Minibinder design against a GreA/GreB C-terminal domain-containing protein

The target is a transcription elongation factor GreA/GreB C-terminal domain-containing protein from Bacteroidaceae.

Target sequence: MKTYNPQYINSAAWFNKSMTFLDYGRIIYLIQDNLGNATVSPDILHNLYLLASVSRKYFSHEVPYNIVTMNSEVILKFDDSQEQKIRIVYPEDIKTPQDKSLYSPIGSACLGATEGSYIYFDDGSGGSRRALIKKLVFQPEKEKLFYL

Starting binder sequence: MEEELRKLFKKIFPEYSEEFDKAWDKMSEEKKQKVFILGKDLIELFKKYPDEEEIQYIAEFFLKKILK

Predicted starting complex, target first:
Amino acid sequence: MKTYNPQYINSAAWFNKSMTFLDYGRIIYLIQDNLGNATVSPDILHNLYLLASVSRKYFSHEVPYNIVTMNSEVILKFDDSQEQKIRIVYPEDIKTPQDKSLYSPIGSACLGATEGSYIYFDDGSGGSRRALIKKLVFQPEKEKLFYL
Amino acid sequence: MEEELRKLFKKIFPEYSEEFDKAWDKMSEEKKQKVFILGKDLIELFKKYPDEEEIQYIAEFFLKKILK
């Protein structure tokens, strides 16, 4: 009741988000391309626009190596100690079950977050889940793989 | 607001000016509004960093998708 902290109230996590200019530009286009698309929820697009707007922008060659960027791979650790490896991708790039679309709650929550921080996302059943970004296994920019 | 966007694109990317006008004139009013709302922030970015390779890549990406 008075001590419970709902996940969406933790909006300070958005103020601590970071993004490359490349990802920003692609996400802005993606939002524009999908306005009016019945298969993409307006709420998803709105949240992506807010994320893109509030995130601190870096050139890809200057983004800190502990920031989850598009095409990054992370190991998540959940409260039950289960771990999951995922890759954050644009929707057209999904190839394997480990790929989580930017449209997914878990994908959008990971994007822009820092290794070692918690992310919060809707579990699809009216509740929310928390996961630790345990390890940023692959960041394209750290490996100098720009413009993927 | 649309005219401001068109003027800005033409100023930043004179080599795409004719293609932009042609594509813009074919767009529905709904699409024009979408491009204006979301393109505004990108145009300010292009103005601020006109010589940055990454910014030019984003600008060309956006224009090619618009012109498609």

All structures and binding outcomes described here are computed predictions, and none comes from an assay.

The first mutant changes the binder's phenylalanine 61 to tryptophan and is predicted to leave the stability of the complex about the same. The larger ring rests on target Arg26 and Tyr29 just as the smaller one does, while binder Asp41 loses its hydrogen bond to target Tyr49. The starting design remains the incumbent, the best design so far.

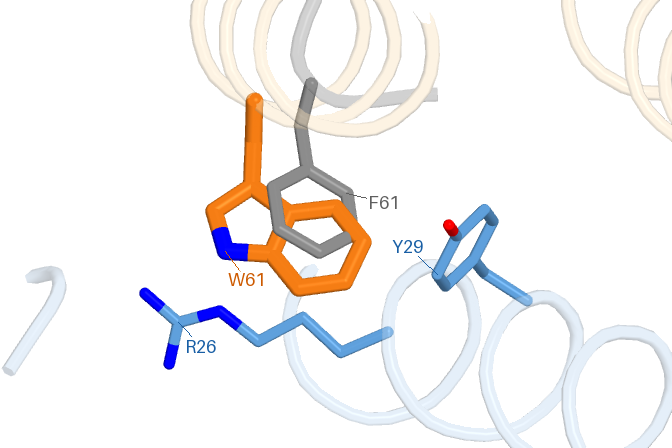
Phenylalanine 61 to tryptophan beside target Arg26 and Tyr29, with the old side chain gray, the new one orange and target residues blue. Each close-up shows one of several predicted models, with close polar atoms joined by dashes; only those that persist from model to model count as bonds in the text.

Changing glutamate 52 to serine makes no real difference to the predicted likelihood of binding. Either side chain at this loop position lies against target Phe59, so the contact does not seem to need a charge. The substitution is not kept.

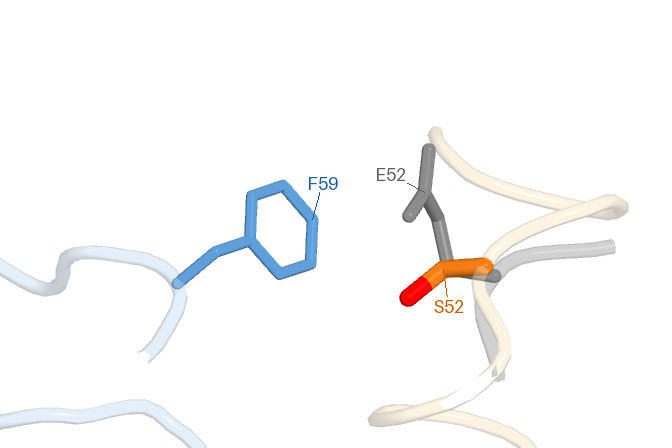
Glutamate 52 to serine, with target Phe59.

A mutant combining aspartate 41 to alanine, isoleucine 58 to valine, phenylalanine 61 to histidine and lysine 65 to tyrosine is far less likely to bind, by the model. It has no reliable placement on the target. Alanine cannot make the hydrogen bonds from Asp41 to target Tyr24 and Tyr49, and valine offers less surface to target Phe21 and Leu22, but no single substitution can be blamed.

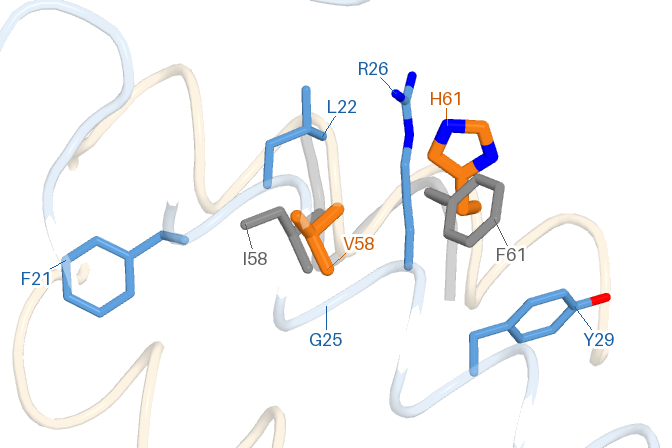
Isoleucine 58 to valine and phenylalanine 61 to histidine, with target Phe21, Leu22, Gly25, Arg26 and Tyr29.

With valine 35 to tyrosine, predicted stability is essentially unchanged. The valine on helix 3 only grazes target Gln32, whereas the tyrosine reaches target Tyr29. The added contact brings no evident benefit, and the incumbent stays.

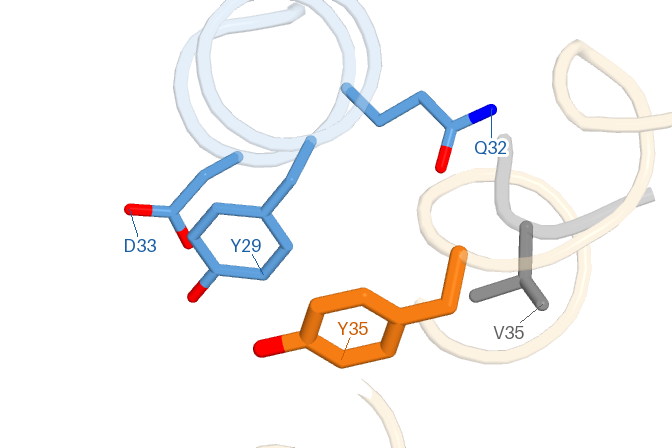
Valine 35 to tyrosine, with target Tyr29, Gln32 and Asp33.

Together, leucine 42 to methionine and tyrosine 57 to aspartate are predicted to destabilize the complex. Position 42 shifts from target Ile28 to Gly25. Asp57 hydrogen-bonds to target Tyr147 but gives up the ring's packing against that residue and Leu22. Binder Glu54 also loses touch with target Tyr147, and binder Phe61 with target Arg26, so lost packing may outweigh the new bond.

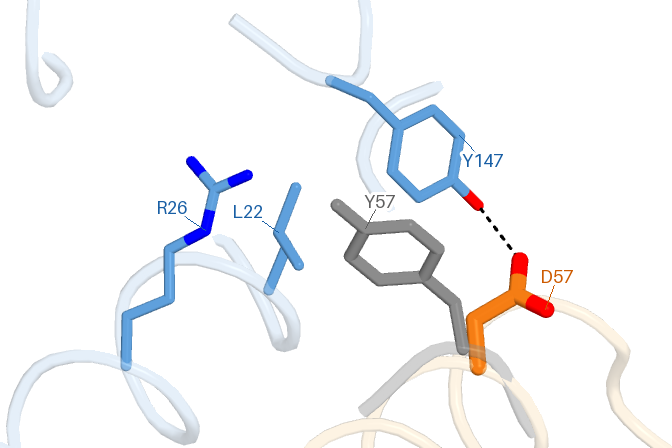
Tyrosine 57 to aspartate, with target Leu22, Arg26 and Tyr147.

The next mutant carries tyrosine 49 to histidine, glutamate 53 to asparagine, isoleucine 58 to valine and lysine 65 to serine. The model rates it much less likely to bind and cannot place it with confidence. In the incumbent, binder Tyr49 and Ile58 both lean on target Phe21, and Lys65 lies along target Tyr29. Shrinking all three plausibly removes too much nonpolar surface.

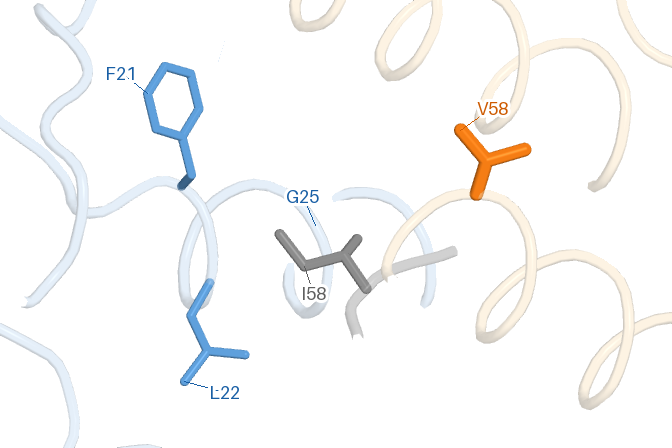
Isoleucine 58 to valine, overlaid on the earlier design's pose, with target Phe21, Leu22 and Gly25.

Pairing leucine 45 to phenylalanine with glutamate 54 to aspartate is predicted to destabilize the complex severely, leaving no dependable pose. Glu54, on helix 4, hydrogen-bonds to the backbone of target Leu22 and Ser60 and to the Ser60 side chain, and aspartate may be too short to do so. A ring at 45 could also crowd target Phe21 and Tyr24, where the leucine sits.

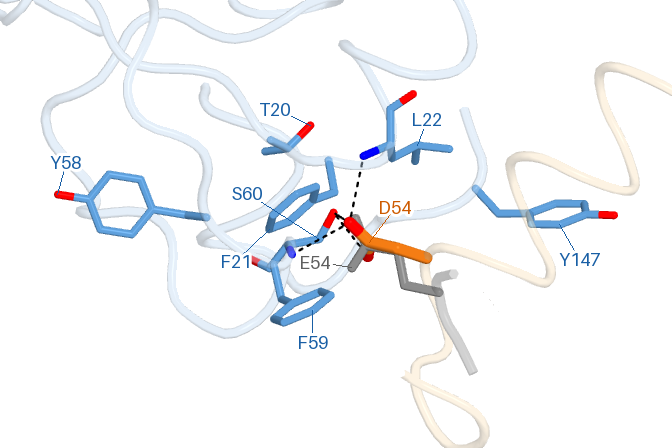
Glutamate 54 to aspartate, with target Thr20, Phe21, Leu22, Tyr58, Phe59, Ser60 and Tyr147.

Glutamate 54 to valine, made alongside lysine 65 to tryptophan, leaves the binder far less likely to bind, by the model. Its position on the target becomes uncertain. A valine side chain cannot form the glutamate's hydrogen bonds, although the bulky tryptophan near target Tyr29 may share responsibility.

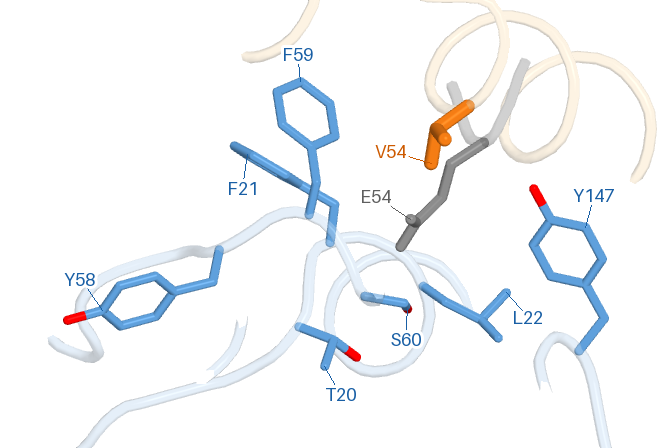
Glutamate 54 to valine, overlaid on the earlier design's pose, with target Thr20, Phe21, Leu22, Tyr58, Phe59, Ser60 and Tyr147.

On its own, aspartate 41 to glutamate is predicted to stabilize the complex. This helix 3 residue keeps its hydrogen bond to target Tyr24 and drops the one to target Tyr49, while binder Phe62 gains contact with target Gly25. The extra methylene may let the acid reach Tyr24 with the helices better seated. This mutant becomes the incumbent.

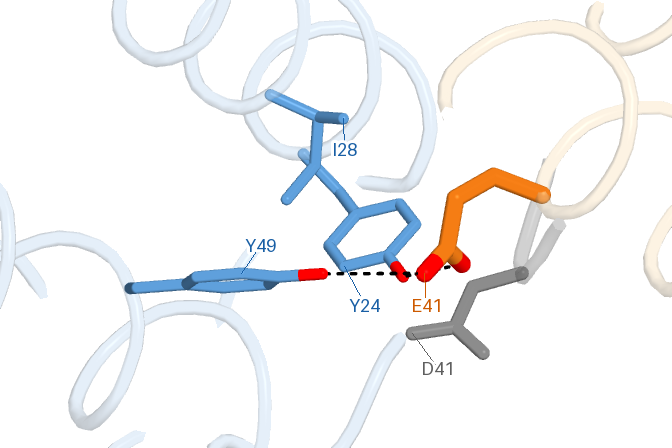
Aspartate 41 to glutamate, with target Tyr24, Ile28 and Tyr49.

Tyrosine 57 to aspartate, now tested alone, is predicted to destabilize the complex greatly. The aspartate touches and hydrogen-bonds to target Tyr147 but does not reach Leu22, and binder Glu54 again loses contact with Tyr147. In this background, a polar bond appears to be a poor exchange for the ring.

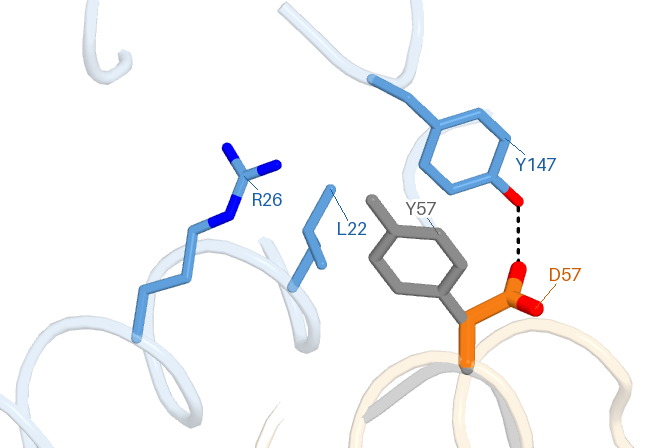
Tyrosine 57 to aspartate, with target Leu22, Arg26 and Tyr147.

A mutant with leucine 45 to isoleucine and phenylalanine 61 to methionine is more likely to bind, by the model. Ile45 meets target Tyr24 as well as Phe21, where the incumbent's leucine meets only Phe21. The flexible Met61 stays on target Arg26 and Tyr29. Binder Leu38 also moves from target Ile28 and Tyr29 to Ile31, Leu35 and Tyr49, which suggests that helix 3 settles differently. The credit cannot be divided, and both substitutions enter the incumbent.

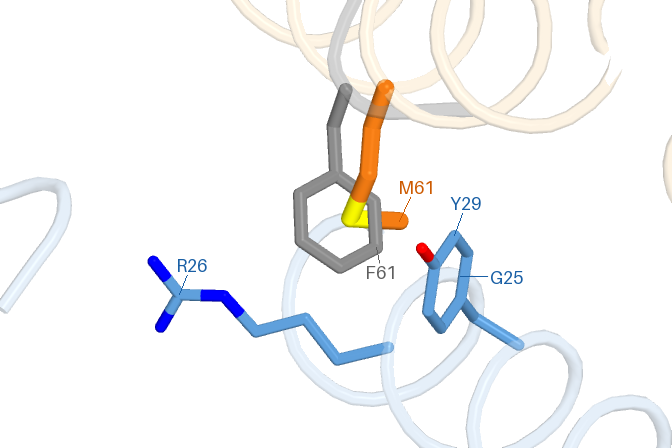
Phenylalanine 61 to methionine, with target Gly25, Arg26 and Tyr29.

For glutamate 52 to methionine with glutamate 53 to threonine, the predicted chance of binding falls sharply. No trustworthy pose emerges. The old contacts explain little, since Glu52 only rests on target Phe59 and Glu53 hardly reaches target Tyr147. The cause might lie in the lost charges or in a disturbed start to helix 4.

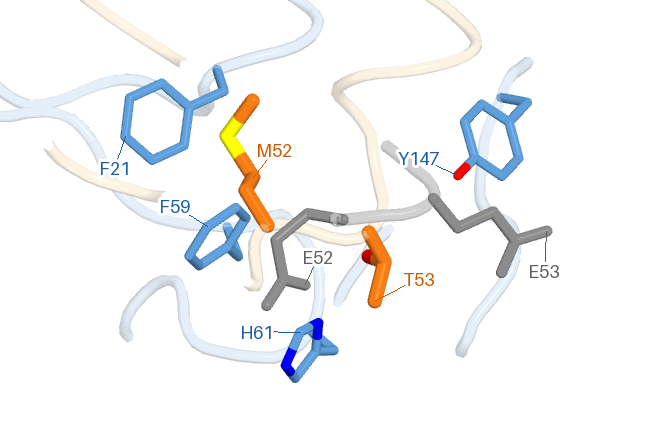
Glutamate 52 to methionine and glutamate 53 to threonine, overlaid on the earlier design's pose, with target Phe21, Phe59, His61 and Tyr147.

The single substitution glutamate 54 to tyrosine is predicted to destabilize the complex drastically. The model finds no convincing placement. Backbone amides are natural partners for a carboxylate, and a bulky phenol probably cannot take its place between target Leu22 and Ser60. The mutants with aspartate and valine here fit the same inference, that both length and charge matter.

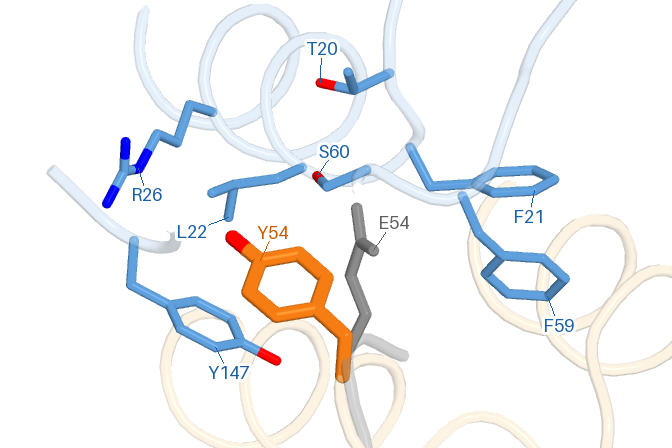
Glutamate 54 to tyrosine, overlaid on the earlier design's pose, with target Thr20, Phe21, Leu22, Arg26, Phe59, Ser60 and Tyr147.

Changing the binder's tyrosine 49 to phenylalanine leaves it about as likely to bind, by the model. The loop's ring stays on target Phe59 but no longer contacts Phe21. The hydroxyl seems dispensable, though removing it gains nothing, and the incumbent keeps tyrosine.

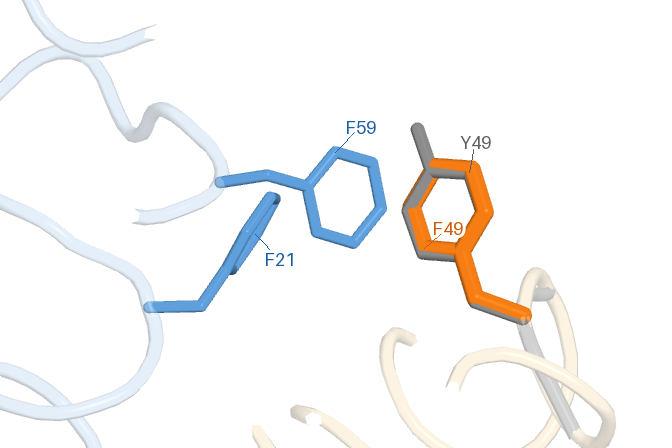
Tyrosine 49 to phenylalanine, with target Phe21 and Phe59.

Glutamate 41 to tyrosine, leucine 42 to arginine, glutamate 53 to arginine and phenylalanine 62 to tyrosine are jointly predicted to destabilize the complex by a wide margin. In the incumbent, Glu41 hydrogen-bonds to target Tyr24 and forms a salt bridge with target Lys57, and Tyr41 does neither. Arg42 gains a hydrogen bond to target Gln32 but leaves Tyr24, and Tyr62 loses target Ile28. Any of these losses could contribute, as could the shift toward positive charge.

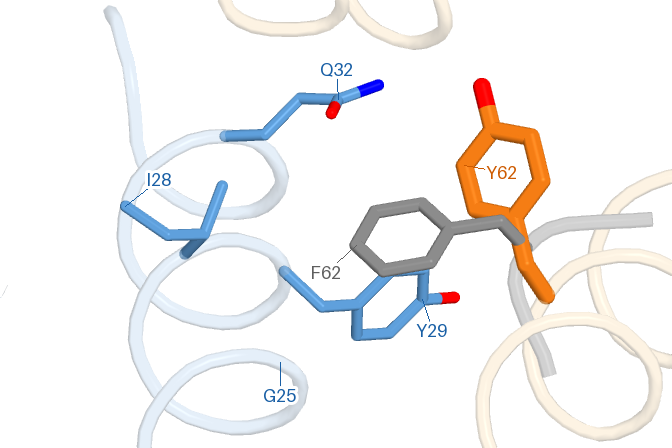
Phenylalanine 62 to tyrosine, with target Gly25, Ile28, Tyr29 and Gln32.

Another mutant combines isoleucine 37 to glutamate, phenylalanine 46 to valine, tyrosine 57 to aspartate and lysine 65 to arginine, and is predicted to stabilize the complex. Arg65 keeps the lysine's salt bridge to target Asp33 and its contact with Tyr29, and its broad guanidinium end also lies against Gln32 and Asp33. Positions 37 and 46 have little or no contact with the target before or after. Asp57 again trades target Leu22 for a hydrogen bond to Tyr147, but here binder Glu54 gains target Phe21 and binder Ile58 gains target Gly25. Since Asp57 fares badly alone, its effect may depend on background, or the other substitutions may outweigh it. All four pass into the incumbent.

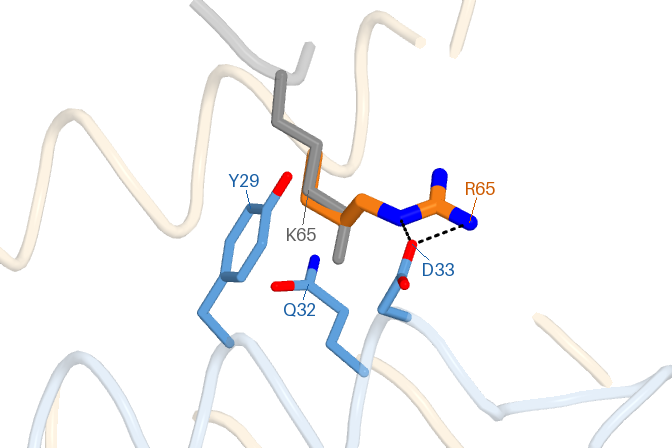
Lysine 65 to arginine, with target Tyr29, Gln32 and Asp33.

Methionine 1 to serine has no appreciable effect on predicted stability. Neither residue makes lasting contact with the target from the binder's N-terminus, and the incumbent stands.

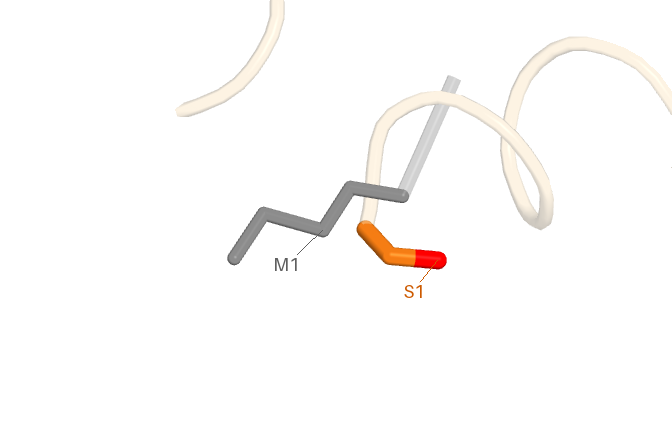
Methionine 1 to serine, with no target residue near enough to draw.

With glutamate 52 to aspartate, isoleucine 58 to valine, methionine 61 to lysine and arginine 65 to lysine, binding becomes far less likely, by the model. The pose is unreliable. Lys61 would put a positive charge beside target Arg26, and Val58 would thin the packing on target Phe21, Leu22 and Gly25. Every mutant with Val58 fares very poorly, but each has other substitutions too.

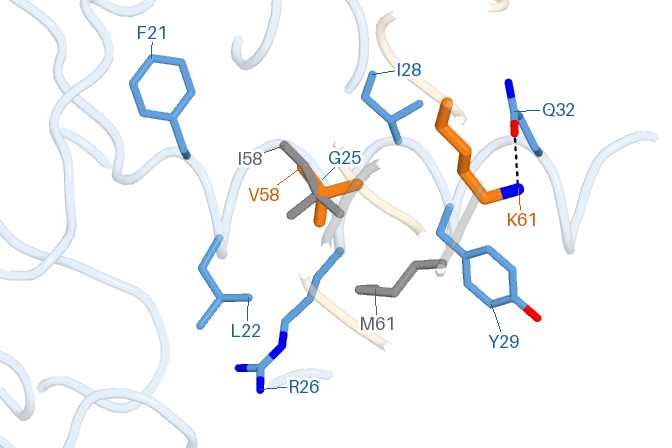
Isoleucine 58 to valine and methionine 61 to lysine, with target Phe21, Leu22, Gly25, Arg26, Ile28, Tyr29 and Gln32.

Leucine 42 to phenylalanine is predicted to destabilize the complex. The ring presses on target Tyr24, replacing a hydrogen bond from the binder's backbone. Binder Leu38 loses target Ile28 and binder Glu54 loses target Phe21, and new hydrogen bonds from Arg65 to target Tyr29 and Gln32 apparently do not compensate. The larger side chain may nudge the binder out of position.

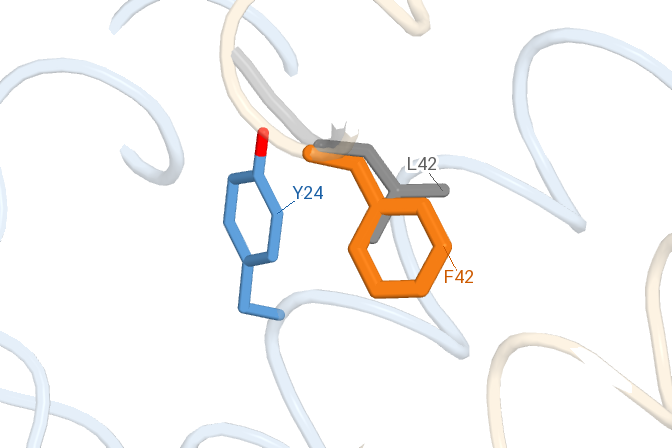
Leucine 42 to phenylalanine, with target Tyr24.

The best design is therefore the incumbent carrying Glu37, Glu41, Ile45, Val46, Asp57, Met61 and Arg65. By the model, it is far more likely to bind than the starting design, and its interface is confidently predicted.

Final binder sequence: MEEELRKLFKKIFPEYSEEFDKAWDKMSEEKKQKVFELGKELIEIVKKYPDEEEIQDIAEMFLKRILK

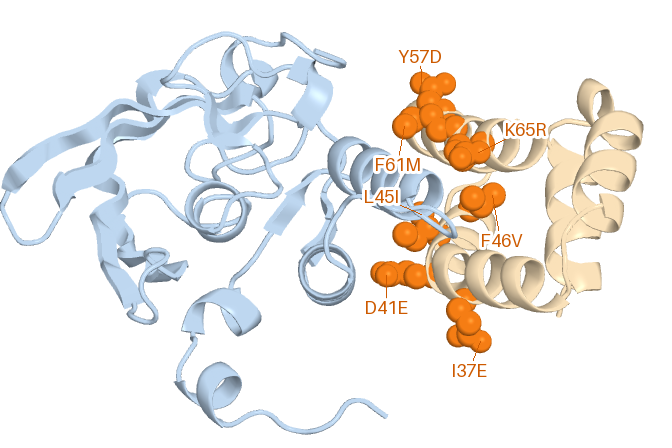
The whole final complex, with the target pale blue, the binder pale orange and side chains that differ from the start as orange spheres.

The predictions favor a binder that covers the target helix from Phe21 to Asp33 with nonpolar side chains. Binder Ile45, Ile55 and Ile58 gather around target Phe21, with an aromatic ring at 49 on target Phe59. Binder Leu38 and Phe62 cover target Ile28 and Gln32, leucine is preferred at 42, and position 61 accepts methionine or an aromatic nonpolar residue against target Arg26 and Tyr29.

Around that core, the predictions favor long charged side chains: glutamate at 54 for target Leu22 and Ser60, glutamate at 41 for target Tyr24 and Lys57, and arginine or lysine at 65 for target Asp33. They argue against replacing Glu54, putting phenylalanine at 42, or introducing Asp57 on its own. Shortening Ile58, placing lysine at 61 and removing the acid at 41 also look risky, though that evidence comes only from combined substitutions.